# Nanobody substitutions against an XRE family transcriptional regulator

The target is an XRE family transcriptional regulator from Eubacteriales.

Target sequence: MRQYIRYYPRLRDMREDHDLTQTQIAEVLGTVQTQYSKYEQGIQEIPFHHVITLAKLYNISLDYLAGLIDEERPLYRDAHKKR

Starting nanobody, numbered sequentially like the target: QVQLVESGGGSVQAGGSLRLSCAASGNTSSIKVMGWFRQAPGKEREGVAALLIIIGKTYYADSVKGRFTVSLDNAKNTVYLQMNSLKPEDTALYYCAAALGIGGGGGLGESGYNYWGQGTQVTVSA

Predicted starting complex, target first:
């Protein structure tokens, strides 16, 4: 079975968990729905600067988005925890 | 830093309407989400509505869907909560909050919010 390393299932998971369409994410990234769909399917590699944009949008670590850890870690500090 | 000031709270009869305002000042360019929360006496604070600014996506608690509407006036740096068909159970202290990203709660979880207002009281009488 051929494996494509550019498939990142958390891209779809995070989008659906926030009730966002591919068209809406494409708008955030400055691209079109059909291009974003190729990123989610792993047909085309998502550019790293788009991954950074999504990490900021979702307030989630790059490690989680890439599948390197299973713990959801926020990118930004929680205001009530006093940095 | 960002400062948030709520206004528009008050008393109203059941079935009535109120419009809350939240004026934001300071370094607002990094804010991606504006949210409304409420806390009734003896209850935990709960998310009511949220707005993802860049695309205008809105999120609502099930208890307020169809009755409450969140909106933004970019020119005034002000977010609004239009509350229609008010019920006594909507009685609470209402807070405005701002976040740098959506977070894990879909905009309605308070742990993702970085800045908070002082709150404005809404009282709905039967």
């Amino acid at each position: 079975m051929r494996q494509y390393i550019r498939y990142y299932p958390r891209l779809r998971d995070m989008r659906e968990d926030h009730d966002l369409t591919q068209t809406q994410i494409a708008e955030v990234l400055g691209t079109v729905q059909t291009q974003y769909s190729k990123y989610e399917q792993g047909i085309q590699e998502i550019p790293f600067h788009h991954v950074i944009t999504l990490a900021k949008l979702y307030n989630i670590s790059l490690d989680y988005l890439a599948g390197l850890i299973d713990e959801e870690r926020p990118l930004y500090r929680d205001a009530h925890k006093k940095r | 830093q960002v400062q948030l000031v709520e206004s528009g709270g008050g008393s109203v009869q059941a079935g009535g309407s109120l419009r809350l305002s939240c004026a934001a000042s300071g370094n607002t360019s990094s804010i991606k989400v504006m949210g409304w929360f409420r806390q009734a006496p003896g209850k935990e604070r709960e998310g009511v509505a949220a707005l993802l600014i860049i695309i205008g996506k809105t999120y609502y608690a099930d208890s307020v869907k169809g009755r409450f509407t969140v909106s933004l006036d970019n020119a005034k740096n002000t977010v609004y909560l239009q509350m229609n068909s008010l019920k006594p159970e909507d009685t609470a202290l209402y807070y405005c909050a701002a976040a740098l990203g959506i977070g894990g709660g879909g905009g309605l979880g308070e742990s993702g919010y970085n800045y908070w207002g002082q709150g404005t009281q809404v009282t709905v009488s039967a």

All structures and binding outcomes here come from computation rather than experiment.

## The CDR2 and CDR3 contacts

The first variant, with leucines in place of the binder's Lys57 (CDR2) and Ile102 (CDR3), was a predicted regression from the starting design. Lys57 had formed a salt bridge and a backbone hydrogen bond with target Asp19, whereas its replacement only packed against target Gln24. Leu102 kept the backbone hydrogen bond to target Leu57, so the lost lysine was the likelier cause.

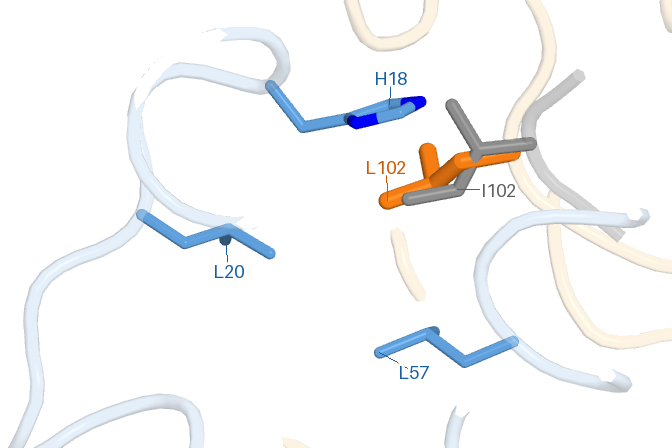
Leucine in place of Ile102 near target His18, Leu20 and Leu57, with the old side chain gray, the new one orange and target residues blue. Only one of the repeated predictions is pictured each time, with dashes for its possible hydrogen bonds; some don't hold up in repeat predictions, and the text doesn't count them.

Aspartate in place of Leu100 and glycine in place of Ser111, both in CDR3, had a strongly unfavorable predicted effect. No reliable binding arrangement emerged. Leu100 had rested against target Tyr76, while Ser111 had no stable partner, suggesting that a charge suited the aromatic surface poorly.

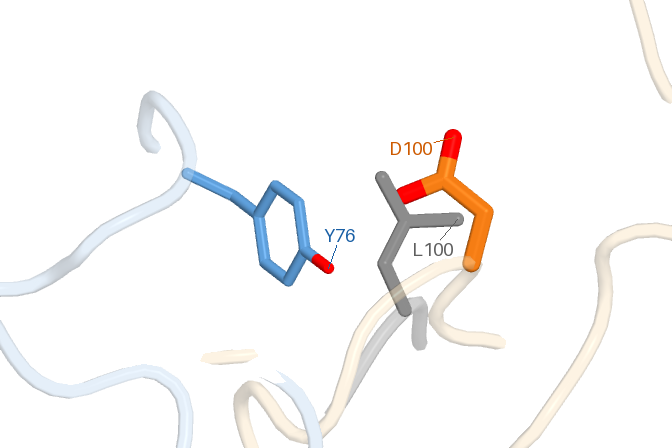
Aspartate in place of Leu100 near target Tyr76, overlaid on the earlier pose.

With aspartate alone in place of Lys57, the complex was expected to form far less readily. The binder could not be placed with confidence, probably because repulsion had replaced the attraction to target Asp19.

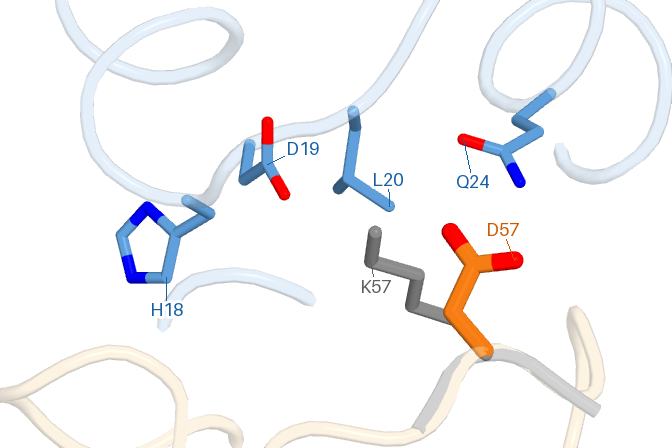
Aspartate in place of Lys57 near target His18, Asp19, Leu20 and Gln24, overlaid on the earlier pose.

The effect of valine in place of Lys57, with tryptophan in place of Leu100, was a reduction in predicted binding. Trp100 still lay against target Tyr76. Val57 touched target Leu20 and Gln24 but could not supply the polar bonds to Asp19, a plausible source of the loss.

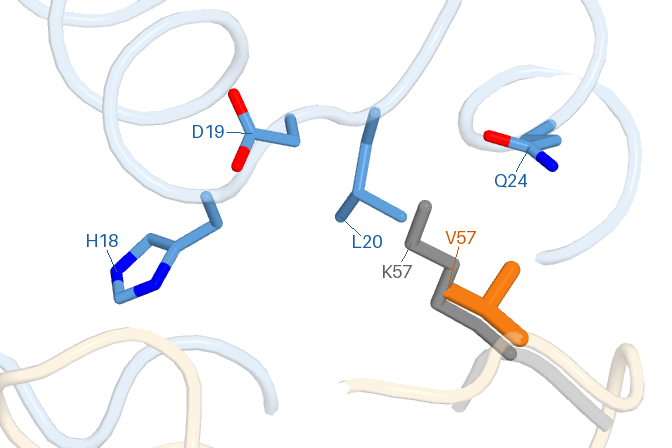
Valine in place of Lys57 near target His18, Asp19, Leu20 and Gln24.

Glutamine in place of Ile55, in CDR2, was a predicted step back. Isoleucine had packed against target Gln24 and Glu27; glutamine instead hydrogen-bonded to the target's His18 backbone and touched Leu20. The binder shifted, making some new contacts but losing Lys57's hydrogen bond and Leu52's packing against target Leu57. The new polar bond apparently did not compensate.

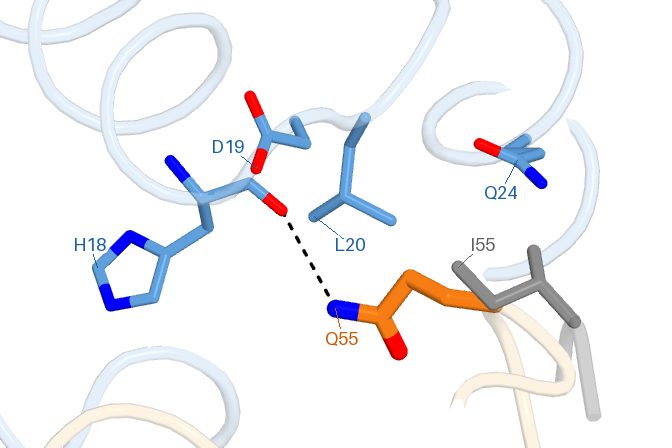
Glutamine in place of Ile55 near target His18, Asp19, Leu20 and Gln24, with the old binder overlaid on the new pose.

Valine in place of Ile55 had a favorable predicted effect, and this variant replaced the starting sequence as the working design. Valine met the same target residues, Gln24 and Glu27, so the contacts did not explain the gain. The smaller side chain may simply have fitted that helix more comfortably.

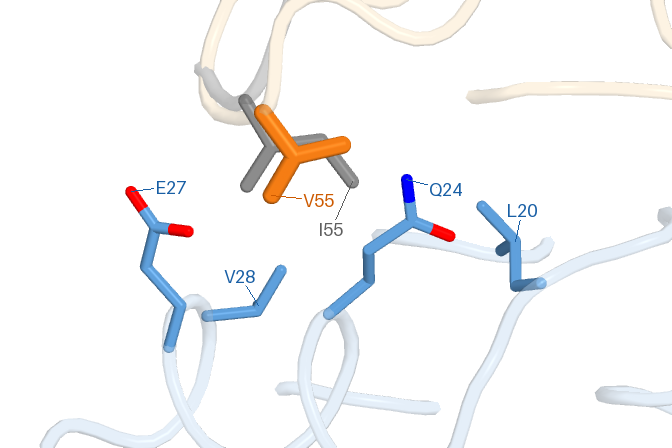
Valine in place of Ile55 near target Leu20, Gln24, Glu27 and Val28.

With methionine in place of Ile102, the complex was expected to form about as readily, and isoleucine stayed. Methionine gave up packing against target Tyr58 but retained His18 and Leu57, including the backbone hydrogen bond to the latter. Such a bond needs no particular side chain, which may explain the tolerance.

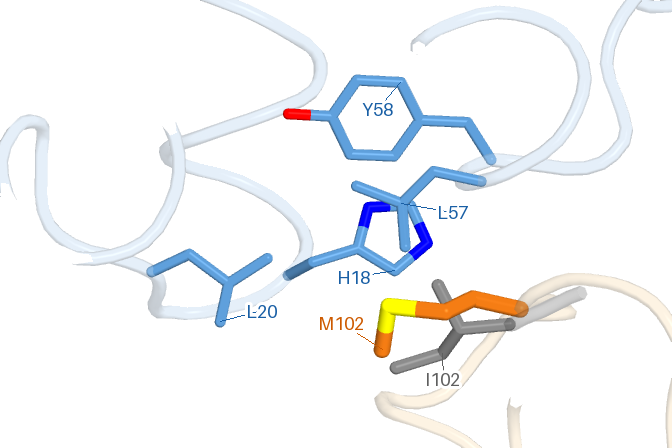
Methionine in place of Ile102 near target His18, Leu20, Leu57 and Tyr58.

Isoleucine in place of Leu52 and valine in place of Ile54, both in CDR2, greatly reduced predicted binding. Ile52 kept target Leu20 but lost target Leu57, and Val54 only grazed target Val28, where isoleucine had packed. Hydrogen bonds from the binder's Lys57 and Gly103 also disappeared. Shape seemed to matter as well as hydrophobicity, though neither substitution was tested alone.

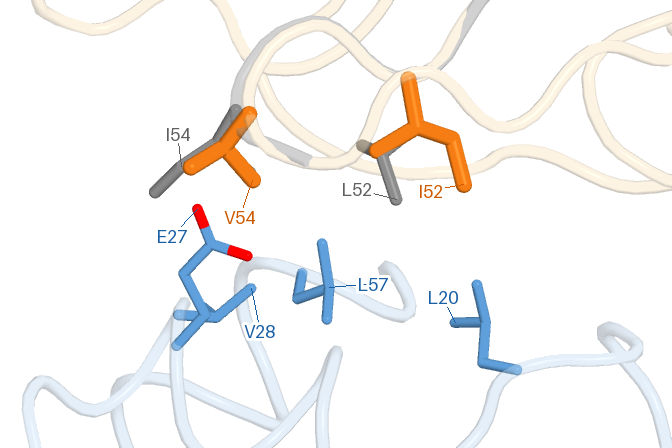
Isoleucine in place of Leu52 and valine in place of Ile54 near target Leu20, Glu27, Val28 and Leu57.

Phenylalanine in place of Lys57 was a large predicted regression, leaving no dependable model of the complex. Like the other replacements there, it could not pair with target Asp19, and its rigid ring may also have been hard to accommodate.

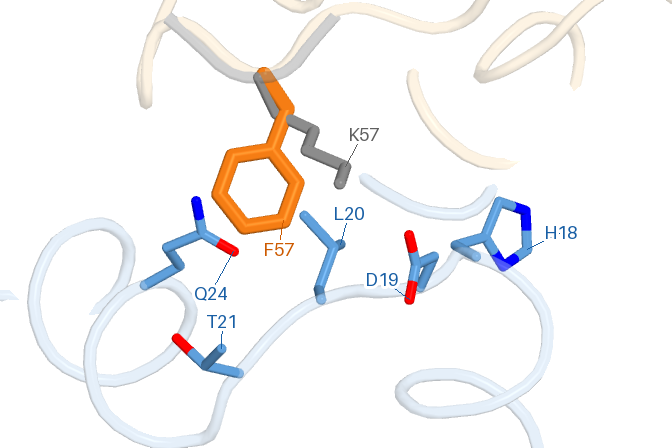
Phenylalanine in place of Lys57 near target Asp19, Leu20 and their neighbors, overlaid on the earlier pose.

## CDR3 and the target's C-terminal loop

Arginine in place of Gly103 and histidine in place of Asn114, both in CDR3, were favorable for predicted binding and entered the working design. Arg103 kept the backbone hydrogen bond to target His18, while its long side chain reached target Asn59 and Pro74. Where Asn114 had touched target Ala79, histidine hydrogen-bonded to the target's Arg77 backbone. Either addition could have helped.

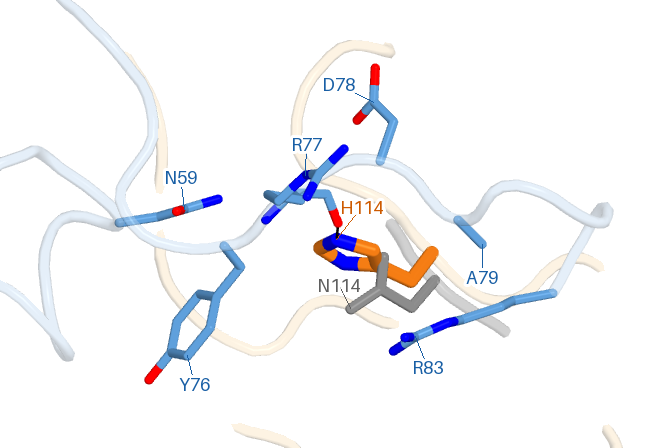
Histidine in place of Asn114 near target Tyr76, Arg77, Asp78 and Ala79.

With serines in place of Leu100 and Gly104, the complex was expected to form far less readily. Ser104 gained a hydrogen bond to target Glu72, but Ser100 only brushed target Tyr76, and the binder's Ile102 and His114 each lost a hydrogen bond. As with aspartate, a small polar residue at position 100 probably left the tyrosine poorly covered.

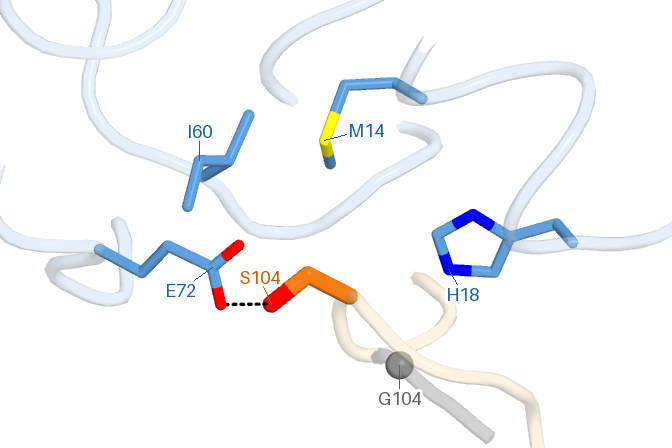
Serine in place of Gly104 near target Met14, His18, Ile60 and Glu72.

## The patch around target Leu57

The effect of leucine in place of Lys32, in CDR1, with glycine restored in place of Arg103, was a large reduction in predicted binding. Leu32 packed against target Leu57, which lysine had only skimmed. Gly103 added a backbone hydrogen bond to target Tyr58 but no longer reached Asn59 or Pro74. The binder's Ile102 lost its hydrogen bond to target His18 and its packing against Tyr58.

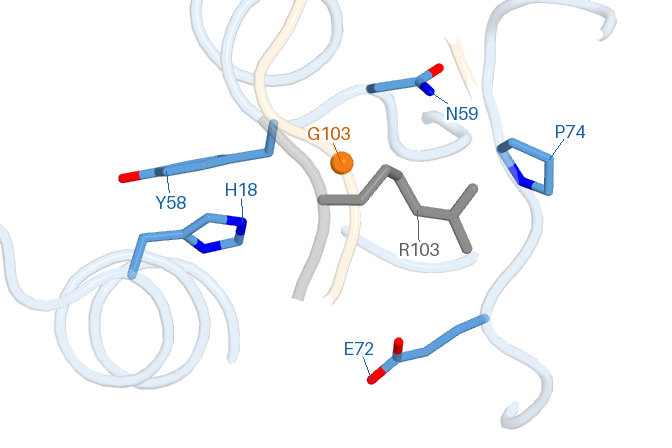
Glycine in place of Arg103 near target His18, Tyr58, Asn59, Glu72 and Pro74.

Leucine in place of Lys32, now with proline in place of Ile54, was a predicted improvement, and both were carried forward. Leu32 again met target Leu57, a natural hydrophobic pairing. Pro54 made only slight contact with target Val28, though its ring may have stiffened CDR2. Because this variant and the previous one shared Leu32, the earlier drop more likely came from removing Arg103.

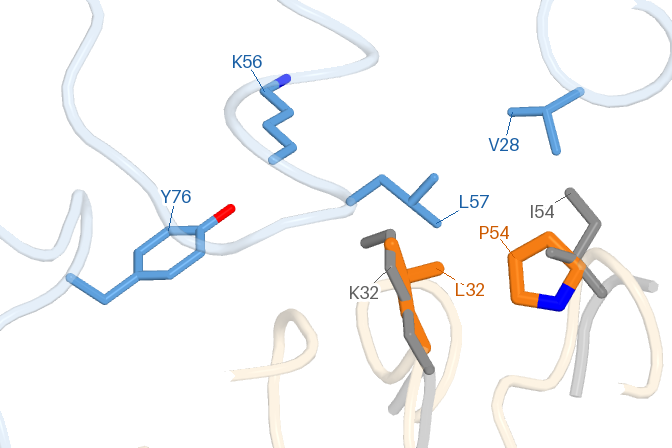
Leucine in place of Lys32 and proline in place of Ile54 near target Val28, Lys56, Leu57 and Tyr76.

## The edge of CDR3

Arginine in place of Gly105 and phenylalanine in place of Tyr113 had an unfavorable predicted effect. Arg105 found no lasting partner, and Phe113, like tyrosine, scarcely reached target Ala79. The binder's Ser111 gained contacts, but Tyr59 stopped packing against target His18 and Arg103 against target Asn59. Any cost therefore appeared to be indirect.

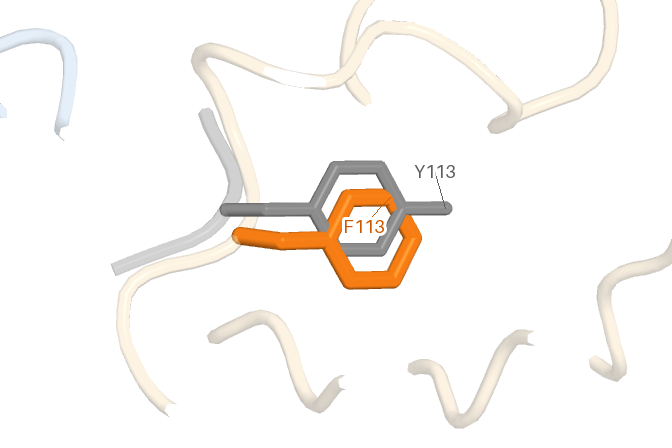
Phenylalanine in place of Tyr113, with no target residue close enough to draw.

With arginines in place of Gly105 and Gly109, the complex was expected to form about as readily, and neither was kept. Neither glycine had held the target steadily. This time Arg105 formed a salt bridge with target Asp17, while Arg109 remained unpaired. That bridge and new backbone hydrogen bonds from the binder's Gly104 and Ser111 brought no net gain, perhaps because exposed polar groups already interact well with water.

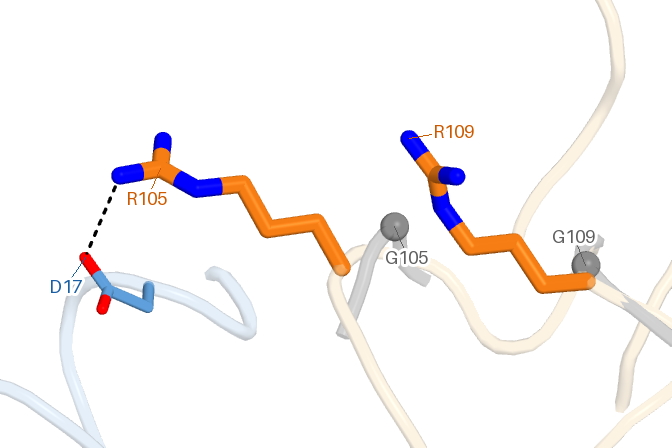
Arginines in place of Gly105 and Gly109, with target Asp17.

## Around target His18 and Leu57

Isoleucine in place of Val55 and leucine in place of Tyr59, both in CDR2, sharply reduced predicted binding, and no trustworthy pose was found. Val55 had packed against target Gln24, while Tyr59 had lain against target His18 and hydrogen-bonded to its backbone. Since the starting design had accommodated Ile55, losing the tyrosine's ring and hydroxyl was the more probable cause.

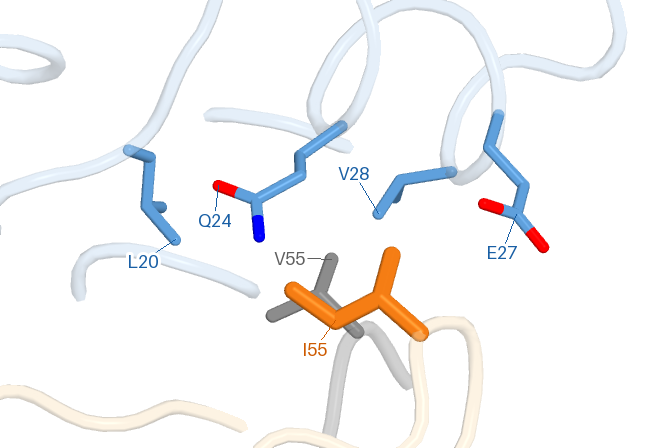
Isoleucine in place of Val55 near target Leu20, Gln24, Glu27 and Val28.

Tryptophan in place of Leu32 and histidine in place of Gly101 (CDR3) gave a large predicted regression, with the binder's placement left uncertain. Leu32 had packed against target Leu57, and Gly101 had sat close to target Lys56, Leu57, Asn59 and Tyr76. Either ring may have crowded this area.

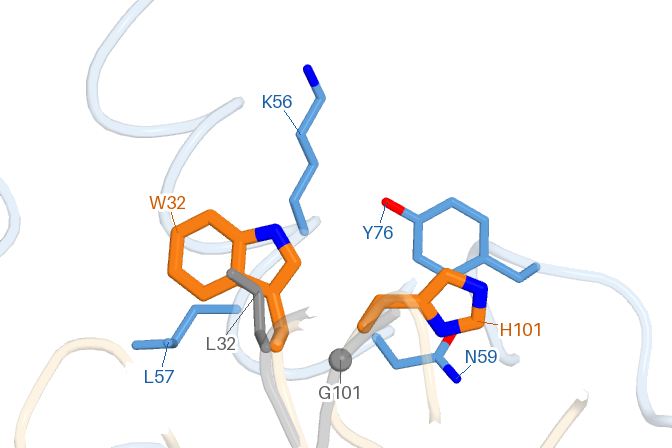
Tryptophan in place of Leu32 and histidine in place of Gly101 near target Lys56, Leu57, Asn59 and Tyr76, overlaid on the earlier pose.

## The interface as a whole

The best design overall carried Leu32, Pro54, Val55, Arg103 and His114. It had a confidently modelled interface and was predicted to bind far better than the starting nanobody.

Final sequence: QVQLVESGGGSVQAGGSLRLSCAASGNTSSILVMGWFRQAPGKEREGVAALLIPVGKTYYADSVKGRFTVSLDNAKNTVYLQMNSLKPEDTALYYCAAALGIRGGGGLGESGYHYWGQGTQVTVSA

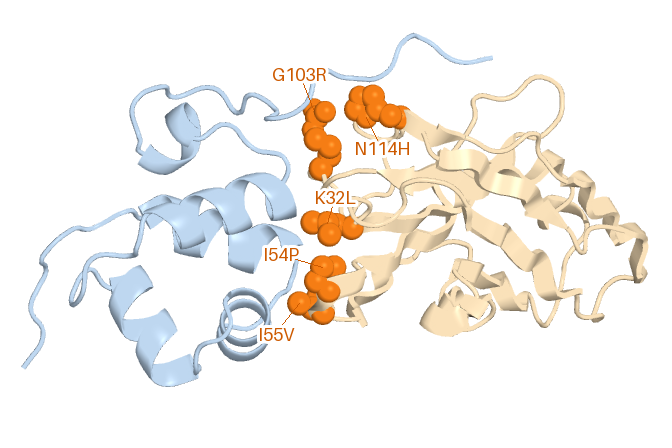
The final complex, with the target pale blue, the binder pale orange and side chains that differ from the start as orange spheres.

The predictions favored closely fitted hydrophobic residues on the binder: leucines at 32 and 52 against target Leu57, a compact valine at 55 against target Gln24, and leucine at 100 against target Tyr76. Position 102 accepted isoleucine or methionine, keeping its backbone hydrogen bond to target Leu57.

They also favored polar anchors on the binder: Tyr59 bonding to target His18, Arg103 reaching target Asn59 and Pro74 and forming a final salt bridge with Asp78, and His114 bonding to the target's Arg77 backbone. Lysine beside target Asp19 outperformed every alternative tried at binder position 57, although it showed only packing contacts in the final model.

The predictions argued against acidic or hydrophobic residues at binder position 57 and against glutamine at 55. Evidence from paired substitutions also discouraged small polar residues at 100, the loss of Tyr59 or Arg103, and added bulk at 32 and 101. Extra arginines at the edge of CDR3 offered no predicted benefit.